# Designing a nanobody against FlgN

The target is the flagellar protein FlgN from Cytophagales, possibly a single domain of it. The binding site is a helical surface of leucines and polar residues, together with nearby loops and the C-terminal tail.

Target sequence: MQPRPLPALQQLQQLHDQLLGLSAYLAADQQVMLRLCREAPAELTRLAGLGLTEGWRRQVRASQELLELACREAAQPQPQWQLVLSALKGALYPWAHLPPPRREPFNPVGPHF

Starting nanobody: QVQLVESGGGPVEAGGSLRLSCAASGRYIEHFLLAWFRQAPGKEREFLSVLRWSDGSASIADSVKGRFTMSRDPAKITVYLQMNGLKPEDTAVYYCAANIGWPGIDPRDPSNYNDWGQGTQVTVSS

Every structure and binding effect here is computed, and however plausible, none has been measured. Numbering runs sequentially along each chain, with no antibody scheme. Residues belong to the binder unless marked as the target's.

At the start, I100 in CDR3 rests on target L66, L69, S86 and A87, and W102 lies against target K89 and Y93. CDR1 meets the helix around target L69, while CDR2 reaches target F113. Each mutant is made from and compared with the baseline, the best design so far.

## CDR3 and its neighbours

What is the predicted impact of S57T, S59Y and G104M on binding strength?

Result: Predicted binding strength decreases, and the baseline stays. Beforehand, S59 in CDR2 leans on target F113, G104 in CDR3 grazes target Y93, and S57 has no lasting contact. Larger side chains may crowd this edge, but the mutant cannot be placed reliably enough to tell.

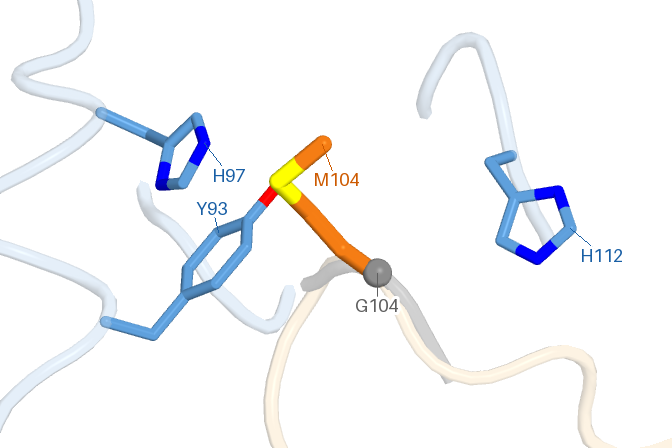
G104M, overlaid on the earlier pose near target Y93, H97 and H112, with the old side chain gray, the new one orange and target residues blue. In every panel, a dashed line is a polar contact in that particular model; the text goes by what most predictions agree on, which may be fewer bonds.

In the model, do H31Y, W102G and N114D tighten or loosen the complex?

Result: They loosen the modelled complex and are dropped. In the baseline, H31 hydrogen-bonds to target E65, W102 covers target K89 and Y93, and N114 meets target Q82. The mutant's pose is uncertain, though losing tryptophan's broad ring is a plausible cost.

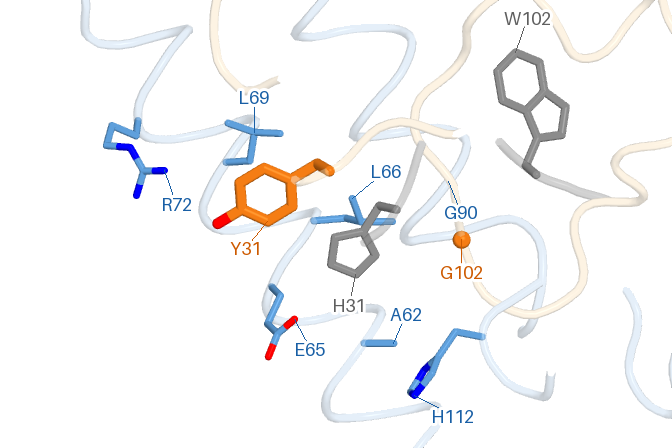
H31Y and W102G, with target E65, L66, L69 and G90.

Are N99G, G101Y and N114F together predicted to enhance affinity, reduce it or leave it alone?

Result: They greatly enhance predicted affinity, and this mutant becomes the baseline. Position 99 gives up its hydrogen bond to target S86, while Y101 reaches target F106, which glycine did not. F114 trades contact with target Q82 for packing on target L83 and a backbone hydrogen bond to target Q80. The binder shifts, and R27 gains a salt bridge to target E68. The new rings probably bury nonpolar surface, though no edit is isolated.

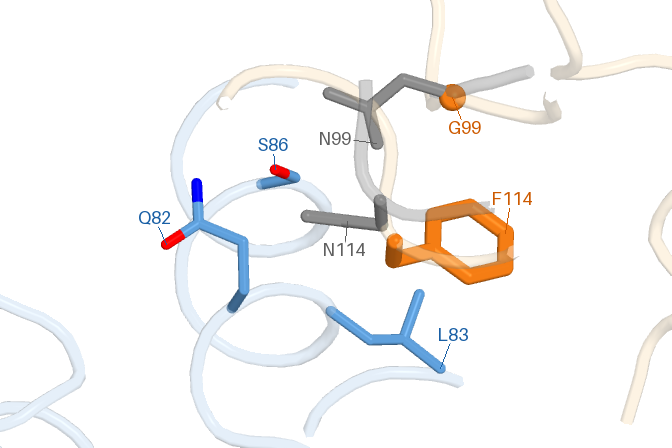
N114F and N99G beside target Q82, L83 and S86.

## CDR1 and CDR3 along the helices

True or false: the R27W, Y28T, V50I mutant and the baseline are predicted to bind about equally?

Result: False; the mutant is predicted to bind far worse and is set aside. W27 lies on target L69 but forfeits arginine's salt bridge to target E68. T28 loses tyrosine's packing on target L69 and its hydrogen bond to target R72. Position 50 loses a faint touch on target F106. The new packing apparently cannot repay these losses.

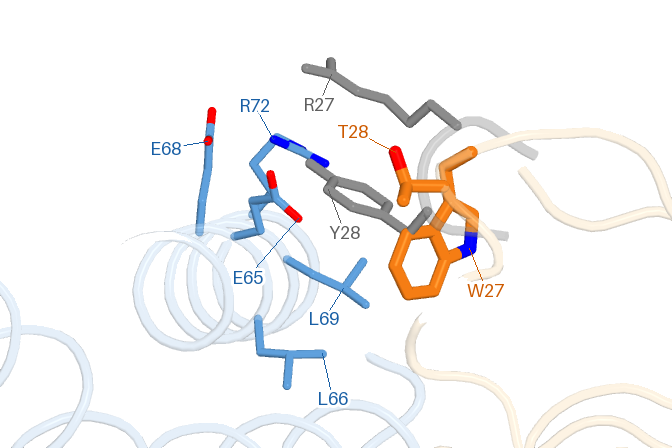
R27W and Y28T beside target E68, L69 and R72.

Should I prioritize G99N, I105G, P107T and F114D when choosing a binder to make?

Result: No; expected binding falls sharply, so the baseline stands. Before the edits, F114 packs against target L83 and P107 against target P108, while G99 and I105 lack stable contacts. No dependable pose emerges, but a charged aspartate would be a poor partner for leucine.

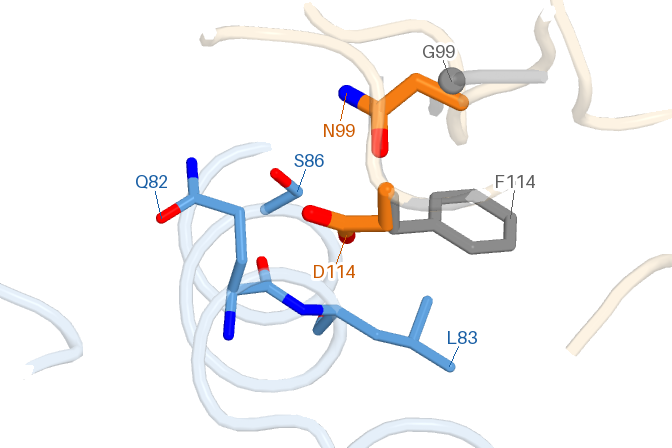
F114D and G99N, overlaid on the earlier pose near target Q82, L83 and S86.

How do I100P, Y101H and G104N affect computed binding strength?

Result: Computed strength decreases greatly, and none is kept. Baseline I100 nestles among target L66, L83, S86 and A87, Y101 meets target F106, and G104 skims target Y93. The mutant's placement is unresolved. Proline restricts the backbone and might distort this closely fitted stretch.

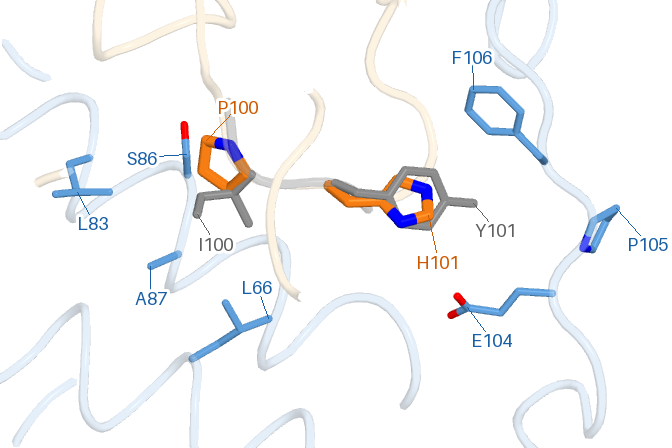
I100P and Y101H, overlaid on the earlier pose near target L66, L83, S86 and F106.

Does the modelled complex tighten or loosen with Y28I, S57V, A58L and I100M?

Result: It loosens markedly in the model, leaving the baseline unchanged. Isoleucine cannot reproduce Y28's hydrogen bond to target R72, and a longer, flexible methionine may fit I100's site less well. S57 and A58 have little or no contact to lose. Without a trustworthy pose, the cause stays open.

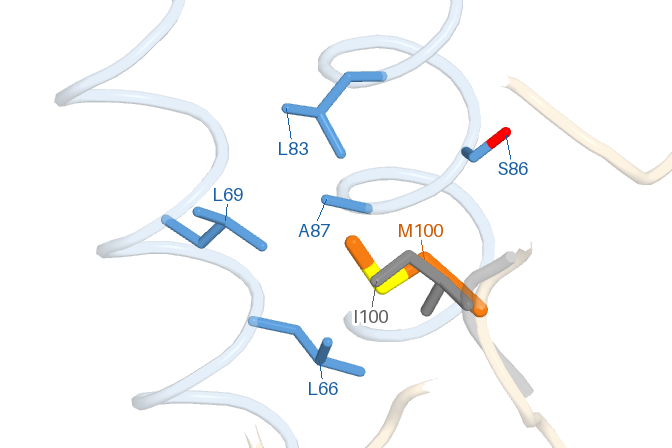
I100M among target L66, L69, L83, S86 and A87.

How should P103G, G104F and S111D be categorised: affinity-enhancing, affinity-reducing or affinity-neutral?

Result: About neutral by prediction, so they are not carried forward. In a shifted pose, G103 exchanges proline's packing on target Y93 for a backbone hydrogen bond with target F106. F104 now covers target Y93, H97 and P105, and S59 bonds to the backbone of target P108. Position 111 keeps its backbone bond to target Q82. The extra contacts may be offset by giving up proline's rigidity.

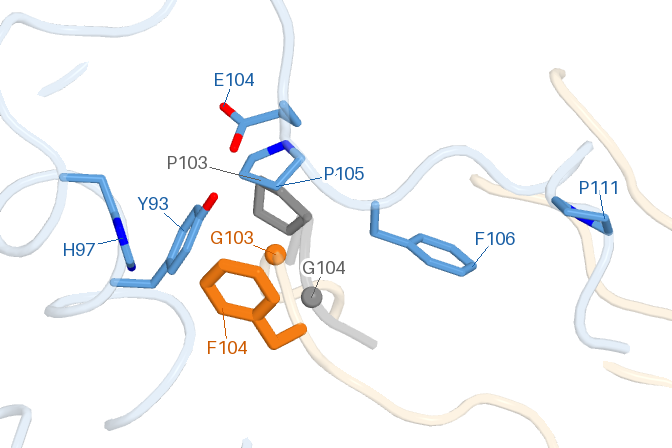
G104F and P103G near target Y93, H97, P105 and F106.

Is it true that R27Y, I105L, D106W and F114W leave predicted binding about the same?

Result: No; predicted binding is much worse, and the baseline holds. Tyrosine cannot form R27's salt bridge to target E68, and tryptophan may be too bulky for F114's place on target L83. I105 has no regular partner, and D106 only brushes target V109. The mutant's own contacts are uncertain.

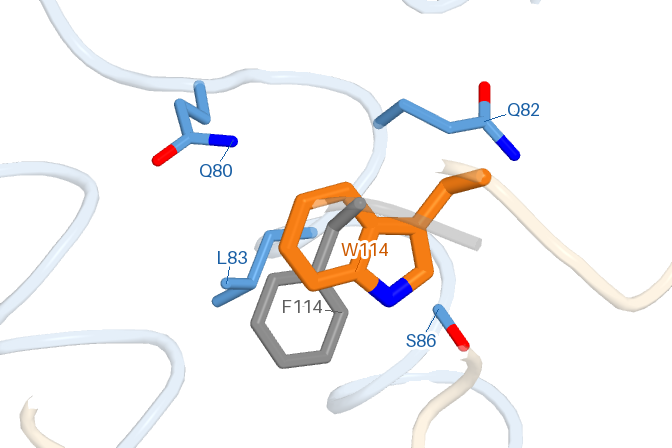
F114W beside target Q80, Q82, L83 and S86.

Does a mutant with R27D, Y28H, I105S and F114L deserve priority?

Result: No; modelled binding drops steeply, and it is discarded. Aspartate could repel target E68, R27's salt-bridge partner. Smaller side chains at 28 and 114 might cover less of target L69 and L83, while I105 has no firm contact to lose. No reliable pose is available to check these ideas.

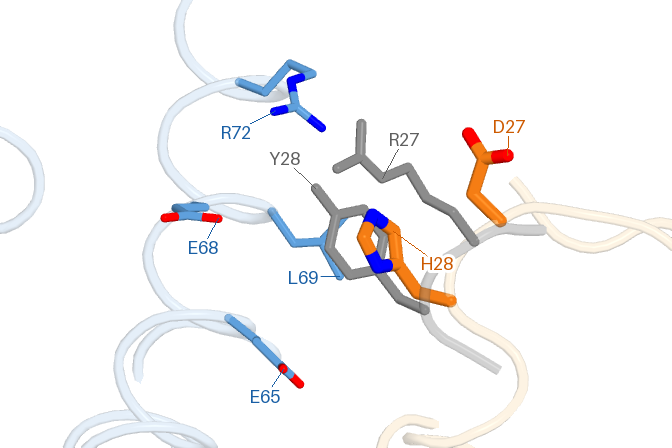
Y28H and R27D near target E65, E68, L69 and R72.

## Between the helices and the target's tail

What do L33Y, S111Q and Y113T do to predicted binding strength?

Result: Predicted strength increases, and all three enter the baseline. Position 33 in CDR1 moves from target F106 to target F113. Q111 hydrogen-bonds to target K89, replacing a backbone bond to target Q82, and binder position 113 still has no steady contact. As the pose shifts, R27 and Y28 switch their polar contacts from target E68 and R72 to target E73, and Q1 settles on target Q80. The benefit may come from this wider rearrangement.

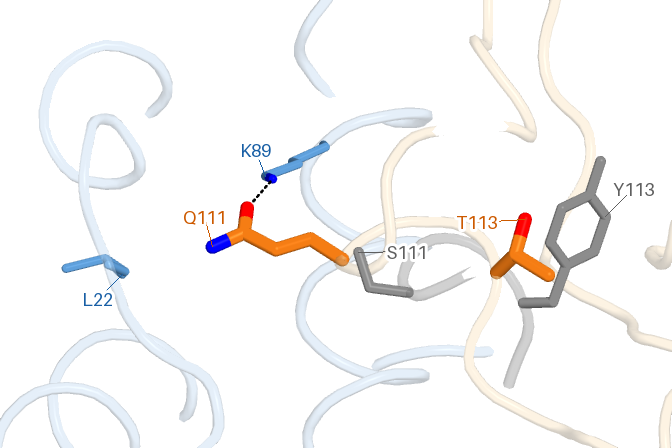
S111Q and Y113T, with target L22 and K89.

Do H31F, Y101G, G104F and F114D make the computed complex tighter or looser?

Result: The computed complex is far looser, so the edits are dropped. Baseline H31 touches target L69, Y101 packs against target F106 and F113, and both Y101 and G104 bond to the backbone of target F113. F114 sits among target Q80, Q82, L83 and S86. Stripping the rings from 101 and 114 is a likely cost, although the new pose is unclear.

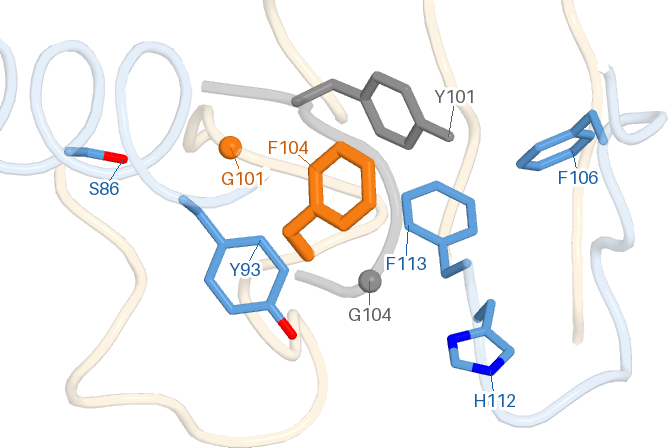
G104F and Y101G, overlaid on the earlier pose near target Y93, F106 and F113.

Are Y28W, F32L and Y101K enhancing, reducing or neutral for affinity?

Result: Strongly reducing, by prediction; the baseline remains. Tryptophan lacks the hydroxyl of Y28, which hydrogen-bonds to target E73, and leucine offers target L83 less surface than F32. Lysine replaces an aromatic partner of target F106 and F113 with a charge. Any of these could matter, as the mutant has no convincing pose.

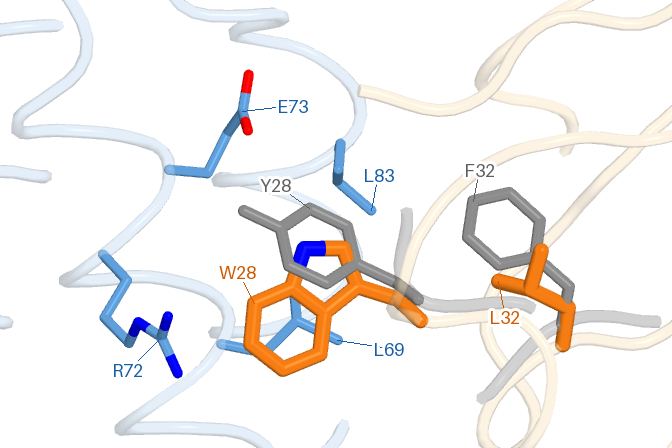
Y28W and F32L near target L69, R72, E73 and L83.

True or false: with Y33F, L34I, Y101G and F114D, expected binding roughly matches the baseline's?

Result: False; expected binding is far weaker, and nothing is retained. Y33F preserves the ring that meets target F113, and L34 has no stable target contact. Suspicion therefore falls again on the lost packing at 101 and 114, though the mutant cannot be positioned with confidence.

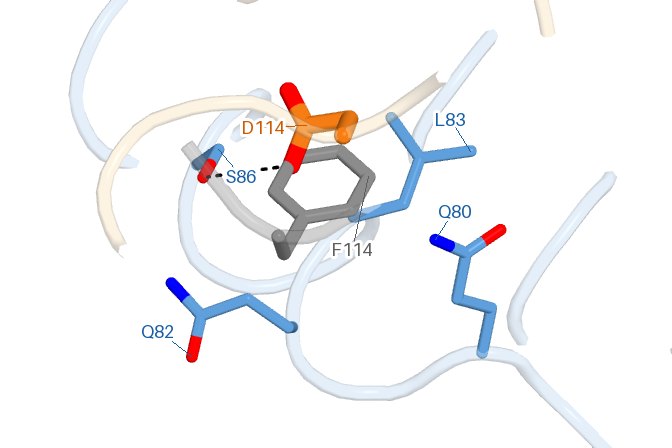
F114D among target Q80, Q82, L83 and S86.

Should I put L51F, Y101G and I105S high on my list?

Result: No; predicted binding falls a long way, and the baseline stays. G101 loses tyrosine's hold on target F106 and F113, and positions 51 and 105 also leave target F113. In the shifted pose S105 meets target S86 and I100 gains packing, but Y28 loses target E73 and L83. With F114 still present, this suggests that the grip on the tail matters in its own right.

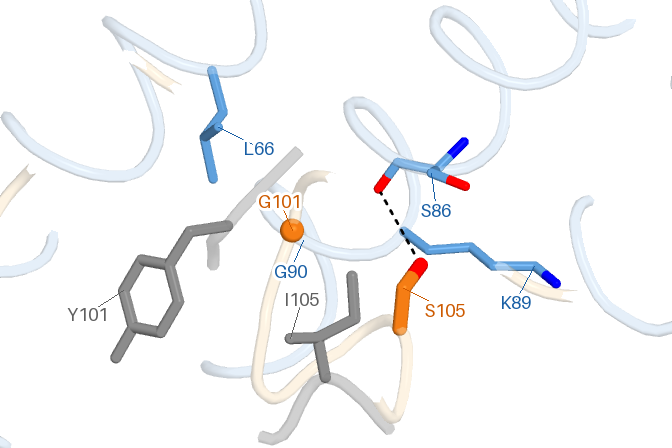
Y101G and I105S, with the old binder overlaid on the new pose near target L66, S86, K89 and G90.

## Binder position 100 and the surrounding rim

What impact do Y28A, S59N, I100V and D115V have on modelled binding strength?

Result: Modelled strength increases, making this the baseline. V100 keeps target S86 and exchanges target L69 and L83 for target L66 and A87. Positions 28, 59 and 115 lose hydrogen bonds to target E73, P108 and Q80 respectively, and R27 loses its salt bridge. The binder shifts, letting framework Q1 and V2 hydrogen-bond to target Q78 and Q80, and H31 reach target L66. Smaller side chains may allow better seating, but the contacts alone do not explain the gain.

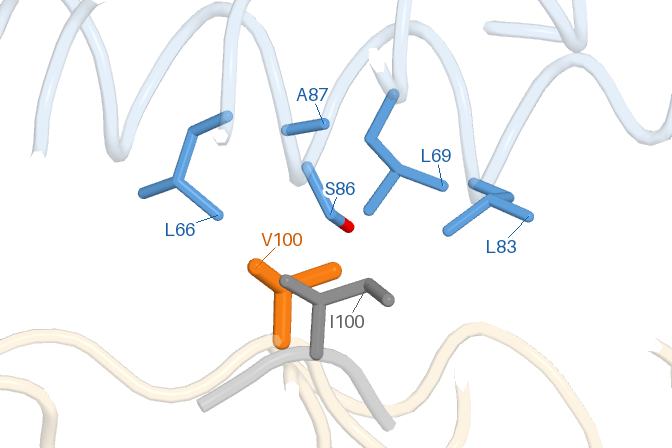
I100V among target L66, L69, L83, S86 and A87.

In the model, do V100H, W102V and N112T tighten or loosen the complex?

Result: They loosen the modelled complex greatly and are not kept. Histidine may be too large and polar for V100's niche at target L66, S86 and A87. Valine is unlikely to span target K89, G90 and Y93 as W102 does. N112 only grazes target S86. Where the mutant sits is uncertain.

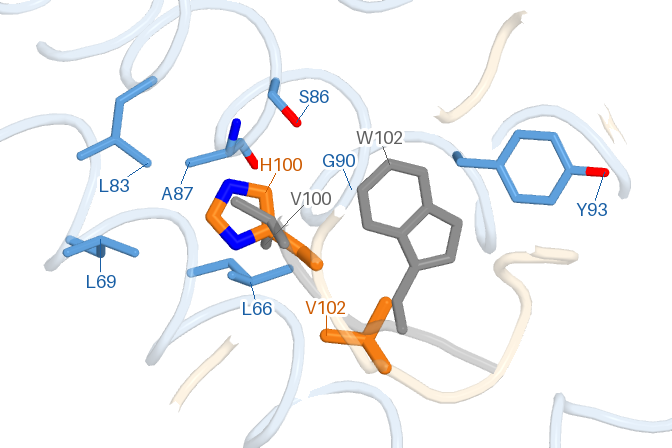
V100H and W102V near target L66, S86, A87, G90 and Y93.

Which category fits Y33R, D106P and N112D: affinity-enhancing, affinity-reducing or neutral?

Result: Predicted affinity is heavily reduced, so the baseline stands. R33 loses tyrosine's contact with target F113. The pose moves, and although I105 gains target Y93, Q1, H31 and F32 lose packing on target Q80, L66 and L83 respectively. Contacts at 106 and 112 hardly change, but proline could reshape CDR3 without touching the target.

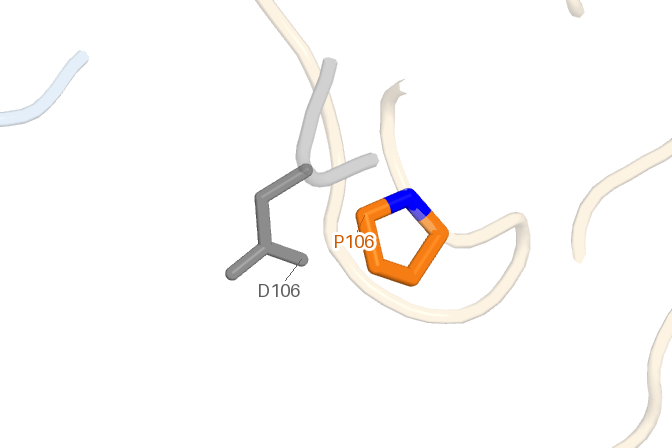
D106P, with the old binder overlaid on the new pose and no target residue near enough to draw.

Is it true that the Y33N, V100I, G104D mutant is predicted to bind about as well as the baseline?

Result: No; it is predicted to bind worse and is set aside. D104 gains packing and a hydrogen bond with target Y93, but position 33 loses target F113 and position 100 loses target A87. In the shifted pose, R52 also leaves target F113 and F32 leaves target L83. The lost packing seems to outweigh the new polar contact.

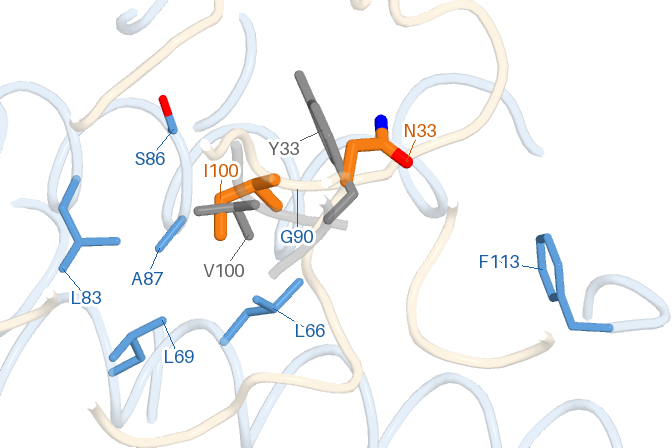
V100I and Y33N near target L66, S86, A87 and F113.

## The whole interface

The best design is the mutant made with Y28A, S59N, I100V and D115V, which also inherits L33Y, N99G, G101Y, S111Q, Y113T and N114F. It is predicted to bind far better than the start, with a confidently modelled interface.

Final sequence: QVQLVESGGGPVEAGGSLRLSCAASGRAIEHFYLAWFRQAPGKEREFLSVLRWSDGSANIADSVKGRFTMSRDPAKITVYLQMNGLKPEDTAVYYCAAGVYWPGIDPRDPQNTFVWGQGTQVTVSS

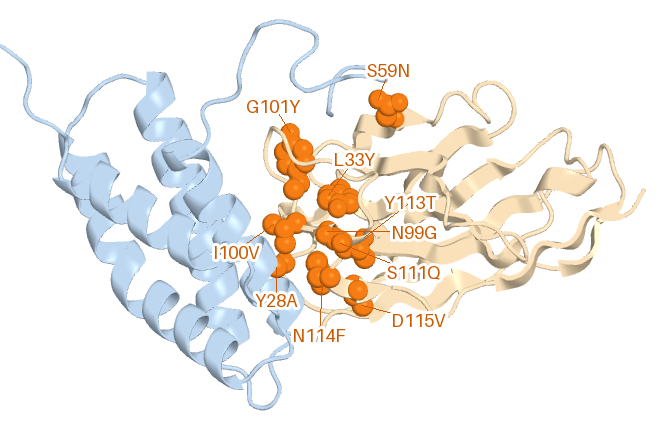
The final complex, with the target pale blue, the binder pale orange and side chains that differ from the start as orange spheres.

What does this target want from a binder?

On the helices, the predictions favor a compact, branched nonpolar residue at 100, facing target L66, S86 and A87. They favor phenylalanines at 32 and 114 against target L83, and tryptophan at 102 across target K89, G90 and Y93. H31 covers target L66 and L69, and the binder's N-terminus hydrogen-bonds to target Q78 and Q80. At the tail, they favor tyrosines at 33 and 101, which join V50, R52 and P107 around target F113.

The predictions disfavor mutants that remove the rings at 33, 101, 102 or 114, or put proline, methionine or histidine at 100, though each such edit comes with others. They tolerate losing polar contacts at the rim when the central packing survives, so extra hydrogen bonds alone are a poor guide to predicted affinity.